# Redesigning a nanobody against a tail fiber assembly protein

The target is a tail fiber assembly protein from Enterobacterales, or possibly one domain of it.

Target sequence: MKLTDENKRKPVITLHSIMEGSSSITQVFYDEDGDWQFFDSEIISETDYMVVGVNQIISVDNSLLFLPDMSLGEKVQRTSKSGGWEKF

The binder is a nanobody of 115 residues. Both chains are numbered sequentially, without an antibody numbering scheme.

Starting nanobody: QVQLQESGGGLVQAGGSLRLSCAVSGITVSDAYMYWYRQAPGKQRELVAIITDEGIIGYADSAKGRFTISRDNTKNTVYLQMDNLKPEDTAVYYCNANRDGTHYWGQGTQVTVSS

Modelled complex:
């Protein structure tokens, strides 16, 4: 599944700190249920989780336009916002 | 019916420039994600540039700093300005529209960069 092929309003899980620009996306999950999750590499507080649309997560990180095709249960990471994505 | 028509390809010397156009009918370019792909002989097709319906732009690493995607909503047309062309840019360039997960393809235009 490519993120750019999803319905632009499909809900995805991310962090308040990512949407506010105080943190960067370094981990992406396409879980077994077909849900997308976008996190940094930090320890996550329960209160930092939030739900946004696919178009909203792309708007805060344009590099997601080139996210690789992901199969159910796949996860990818990168060292920085400018790095390449690797499966883990 | 949705139609995409590429034009502006040709033969150019290394270091030169070309502007590709993709004229679209049947859908509005600002309601779709618009893509430029390229395919060199014997290679897989690769994404070069994208502009979203909201105007968010992305480039492949091989295109950054040299290529510019744009659109003209009054002409329902998408462009790829290609500067500082290199022999490795030689390929057939395809326009693609993604509307609600459905992809529409043009026939492609040949770009040949001589050394």
């Amino acid at each position: 599944m490519k993120l750019t092929d999803e319905n632009k309003r499909k809900p995805v899980i991310t962090l308040h700190s990512i949407m506010e620009g105080s943190s960067s996306i370094t981990q992406v999950f396409y879980d077994e249920d077909g849900d997308w999750q976008f996190f940094d590499s930090e320890i996550i507080s329960e209160t930092d989780y939030m739900v946004v649309g696919v178009n909203q997560i792309i708007s805060v990180d344009n590099s997601l336009l080139f996210l690789p095709d992901m199969s159910l249960g796949e996860k990818v990471q990168r060292t920085s916002k400018s790095g390449g994505w690797e499966k883990f | 019916q949705v139609q995409l028509q590429e034009s502006g390809g040709g033969l150019v010397q290394a270091g030169g420039s070309l502007r590709l156009s993709c004229a679209v009918s049947g859908i509005t370019v600002s309601d779709a994600y618009m893509y430029w792909y390229r395919q060199a002989p014997g290679k897989q097709r690769e994404l070069v540039a994208i502009i979203t319906d909201e105007g968010i732009i992305g480039y492949a690493d091989s295109a950054k700093g040299r290529f510019t995607i744009s659109r003209d909503n009054t002409k329902n047309t998408v462009y790829l300005q290609m500067d500082n062309l290199k022999p490795e840019d030689t390929a057939v360039y395809y326009c693609n529209a993604n509307r609600d997960g459905t992809h529409y393809w043009g026939q492609g235009t040949q770009v040949t960069v001589s050394s």

The site joins two parts of the target. One is a polar stretch near the N terminus, including T4, D5 and K8. The other is a helical surface running from N55 through I58, S59 and N62 to the hydrophobic L65 and F66. The nanobody's CDR1 and CDR3 loops start out facing the polar stretch, while CDR2 spans both parts and framework residues cover target F66.

All structures and binding effects here are computed, and only experiments could confirm them. Each variant is built on and compared with the reference, the best design so far.

## Y59A

Predicted binding is reduced by Y59A. The CDR2 tyrosine only grazes target F66, yet with alanine the complex cannot be modelled reliably. So light a contact hardly explains the loss, though the ring may help support the nanobody's own structure.

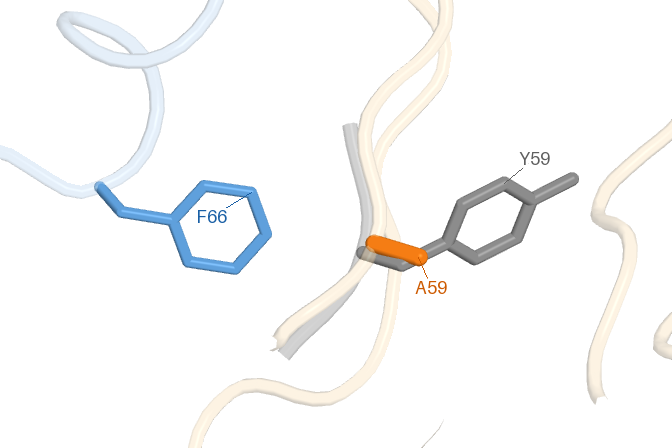
Y59A beside target F66, with the old side chain in gray, the new one in orange and the target in blue. Throughout, dashed lines are the polar contacts of just the one model drawn; the text goes by what most predictions agree on, which may be fewer bonds.

## D53E, E54R and I56Y

Together, these CDR2 substitutions are predicted to impair binding severely. In the reference, binder D53 forms a salt bridge with target K8, binder E54 hydrogen-bonds to target N55, and binder I56 rests against target I58, S59 and N62.

The variant has no dependable pose. A positive charge near the target's lysine or a bulky ring against its helix could be responsible, but the effects cannot be separated.

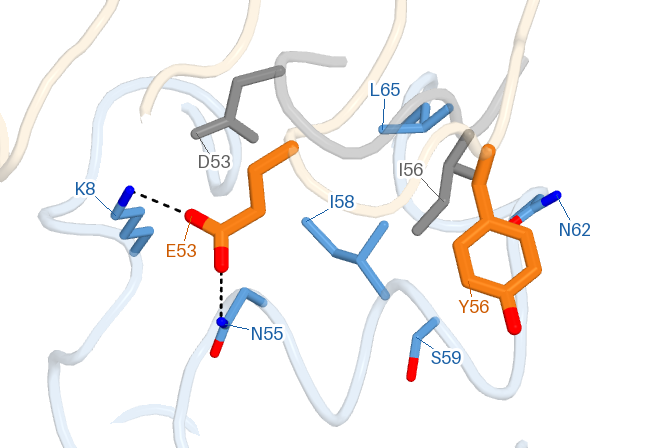
I56Y and D53E with target K8, N55, I58, S59, N62 and L65.

## I56E, I57T and N98D

Predicted binding is greatly reduced with this trio. It replaces binder I56, which lies on the helical surface, and I57, which brushes target N62 and L65. In CDR3, it replaces N98, which hydrogen-bonds to target D5 and the T4 backbone.

The new contacts are uncertain. Aspartate cannot donate side-chain hydrogen bonds as asparagine does and may repel target D5, although either of the other substitutions could also contribute.

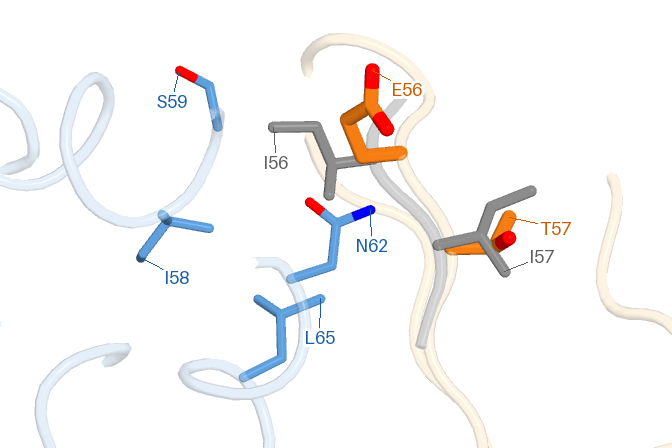
I56E and I57T, laid onto the reference pose, near target I58, S59, N62 and L65.

## Y33H

Y33H is predicted to improve binding, and the variant becomes the reference. The CDR1 tyrosine simply lies against target T4. Histidine keeps that contact and adds a hydrogen bond to the same residue's backbone, while binder E54 gains a salt bridge with target K8. The smaller ring, whose nitrogens can donate or accept hydrogen bonds, seems to suit this polar stretch.

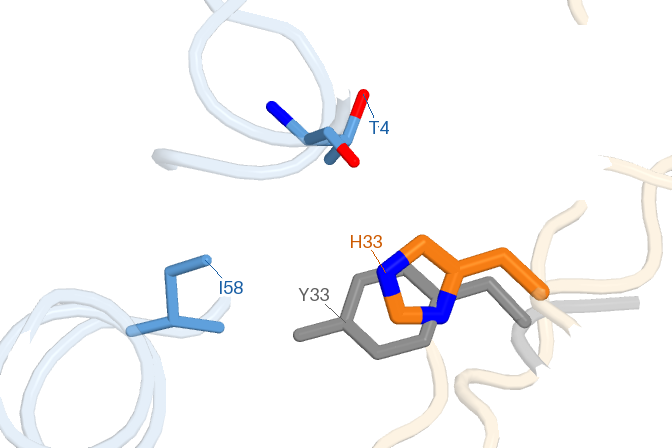
Y33H with target T4 and I58.

## Y35K

With Y35K, predicted binding is sharply reduced. The tyrosine hydrogen-bonds to target T4, whereas the lysine variant finds no convincing placement. In these surroundings, a flexible, charged side chain may be unable to make up for the lost ring and its bond.

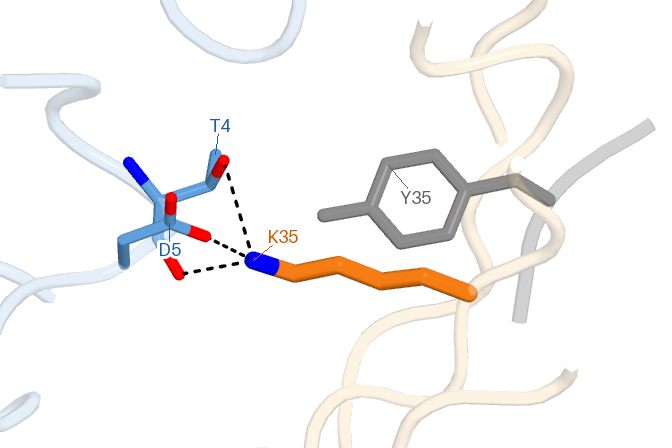
Y35K with target T4 and D5.

## V29I, H33W and Y59F

Predicted binding is improved by this combination, and all three substitutions enter the reference. Binder W33 gives up histidine's hydrogen bond but spreads across target T4, K8, N55 and I58, linking both parts of the site. Binder I29, like valine, makes no lasting target contact, and binder F59 still only skims target F66.

Nearby contacts shift too. The binder's D31 backbone bonds to target K8, binder I50 meets target T4, and binder Y35 moves its hydrogen bond to that threonine's backbone. Binder T52 loosens from target L65, and binder E54 loses its salt bridge. The broad tryptophan ring is a plausible source of the gain, but this variant does not isolate it.

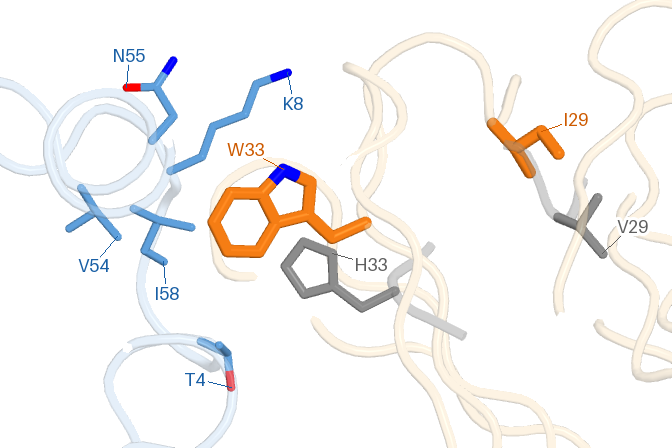
H33W and V29I with target T4, K8, V54, N55 and I58.

## W33Y, T52R and D53Y

These three substitutions are predicted to impair binding heavily. They remove the tryptophan's wide contact and the salt bridge from binder D53 to target K8, and put a long arginine where threonine only just reaches target L65. No reliable pose emerges, and any of the three could be at fault.

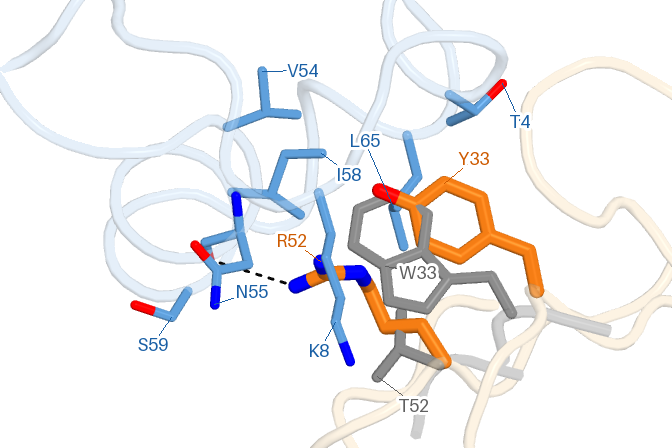
W33Y and T52R with target T4, K8, V54, N55, I58, S59 and L65.

## N98T

Predicted binding is much reduced by N98T alone. The reference's asparagine hydrogen-bonds to the backbone of target T4, D5 and E6, while threonine leaves the complex poorly defined. Backbone groups demand precise geometry, and threonine, though polar, is probably too short to reproduce the amide's network.

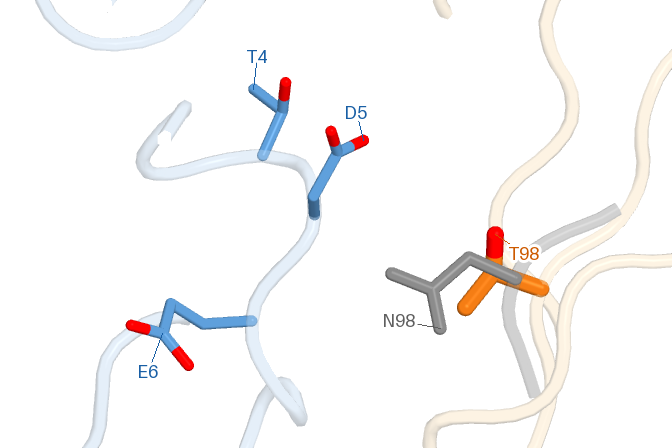
N98T with target T4, D5 and E6.

## W33Y

Restoring the starting tyrosine with W33Y is predicted to impair binding substantially. Tryptophan touches target T4, K8, N55 and I58, but tyrosine keeps only K8, and the binder's D31 backbone loses its bond to that lysine. This single substitution shows the predicted value of W33, whose double ring apparently spans a gap that tyrosine cannot.

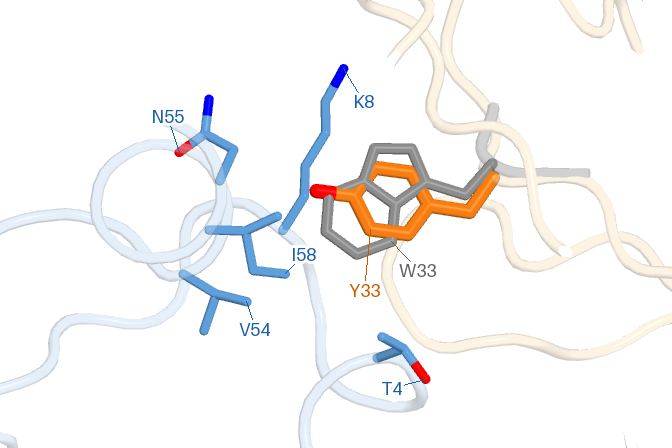
W33Y with target T4, K8, V54, N55 and I58.

## F59W

F59W leaves predicted binding greatly reduced. Both rings make only glancing contact with target F66, so the contacts do not explain the result. The larger ring may fit poorly within the nanobody itself.

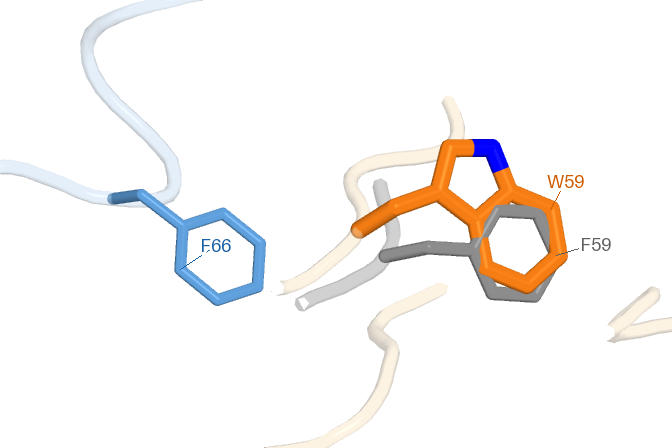
F59W with target F66.

## F59K

Lysine at the same position is predicted to impair binding strongly. Again, the marginal contact with target F66 persists and offers no explanation. Taken with the alanine and tryptophan variants, this suggests that binder position 59 prefers a single aromatic ring, perhaps to support CDR2.

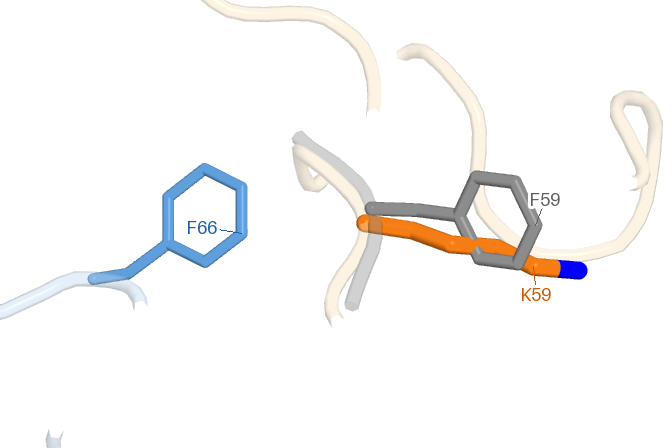
F59K with target F66.

## I56S

Predicted binding is sharply reduced with I56S. Isoleucine sits against target S59 and N62, and serine exchanges that packing for a hydrogen bond to N62. A surface hydrogen bond must compete with water, so it probably repays little of the lost nonpolar contact.

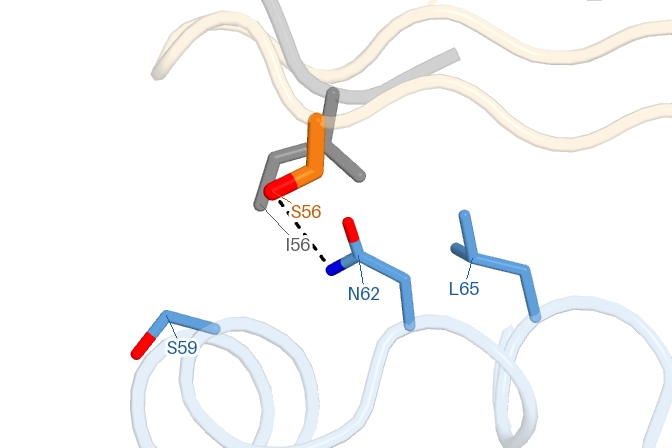
I56S with target S59, N62 and L65.

## G58A

Adding a methyl group through G58A is predicted to impair binding severely. Glycine scarcely reaches target L65 and F66, while alanine packs against both, so the contacts alone would suggest a gain. The methyl may crowd the interface, or CDR2 may need glycine's backbone freedom.

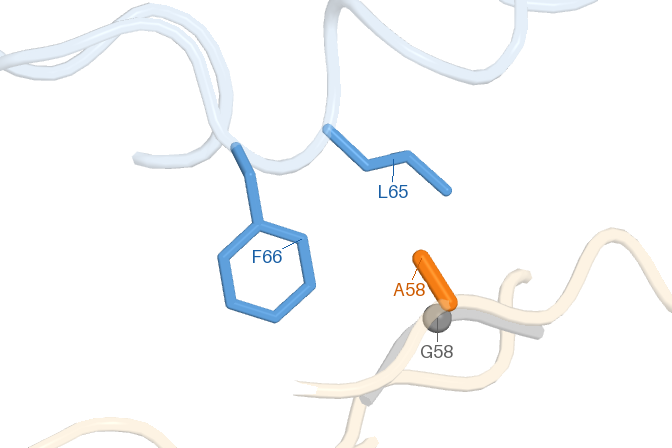
G58A with target L65 and F66.

## Y35K alongside I29, W33 and F59

On the current reference, Y35K is predicted to improve binding, and it is carried forward. Like tyrosine, lysine hydrogen-bonds to the backbone of target T4. It also bonds to that threonine's side chain, packs against it and forms a salt bridge with the acidic target D5. Binder W33 gains contact with target V54.

The same substitution greatly reduces predicted binding in the earlier reference, which differs only at binder positions 29, 33 and 59. Nearby W33 may hold the target where lysine can reach it, although the other two differences cannot be excluded.

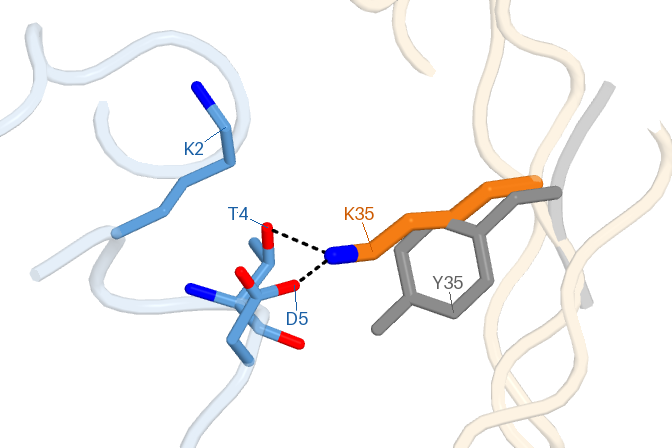
Y35K with target K2, T4 and D5.

## K35W

Predicted binding is greatly reduced by K35W. Lysine engages target T4 and D5, whereas the tryptophan variant cannot be placed with confidence. A neutral ring cannot form the salt bridge and is probably too bulky for this spot.

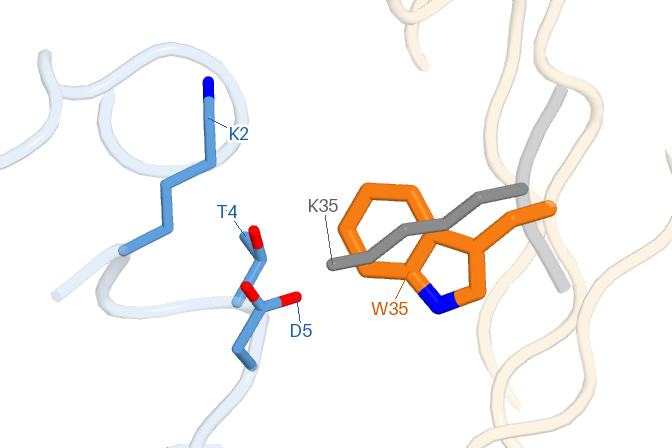
K35W with target K2, T4 and D5.

## T52S

T52S is predicted to impair binding. Threonine lightly touches target L65, and serine, one methyl group smaller, keeps no stable target contact. That methyl may help cover the leucine or steady CDR2.

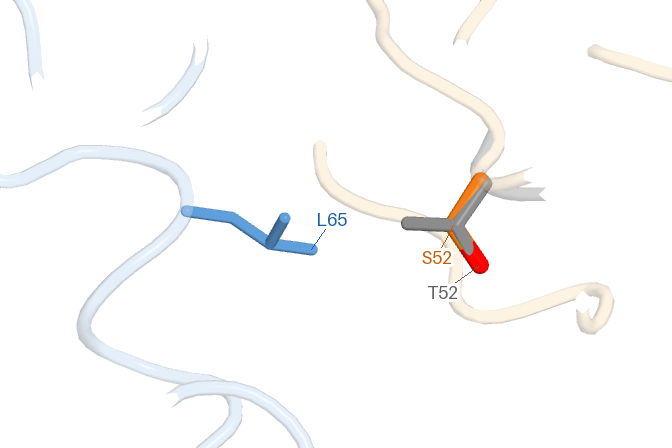
T52S with target L65.

## The final design: V29I, Y33W, Y35K and Y59F

The best design overall carries these four substitutions, counted from the starting sequence. Its predicted binding is greatly improved over the start, and its interface is modelled with confidence.

Final nanobody: QVQLQESGGGLVQAGGSLRLSCAVSGITISDAWMKWYRQAPGKQRELVAIITDEGIIGFADSAKGRFTISRDNTKNTVYLQMDNLKPEDTAVYYCNANRDGTHYWGQGTQVTVSS

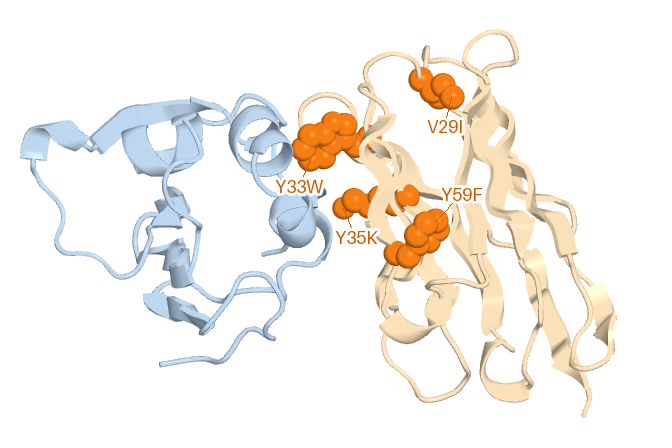
The final complex, with the target in pale blue, the binder in pale orange and the side chains that differ from the start as orange spheres.

## What this target wants from a binder

At the target's polar stretch, the predictions favor well-placed hydrogen bonds and complementary charges. The amide of binder N98 holds the backbone of target T4, D5 and E6, and the acidic binder D53 pairs with target K8. Binder K35 pairs with target D5, assisted by binder Y37 and H103, though lysine is favored only in the design that also has I29, W33 and F59.

Between the two parts of the site, the preferred residue is a broad tryptophan at binder position 33. The helical surface is covered by nonpolar side chains: binder I56 on target S59 and N62, binder I50 on target L65, and binder L47 and A60 on target F66. At its edge, the predictions favor the binder's T52, G58 and a single aromatic ring at 59.

They argue against shortening binder residues 52, 56 or 98, enlarging 58, or placing tryptophan at 35 or 59. An added contact does not always improve predicted binding, and a substitution that is disfavored in one design can be worth revisiting once its neighbors change.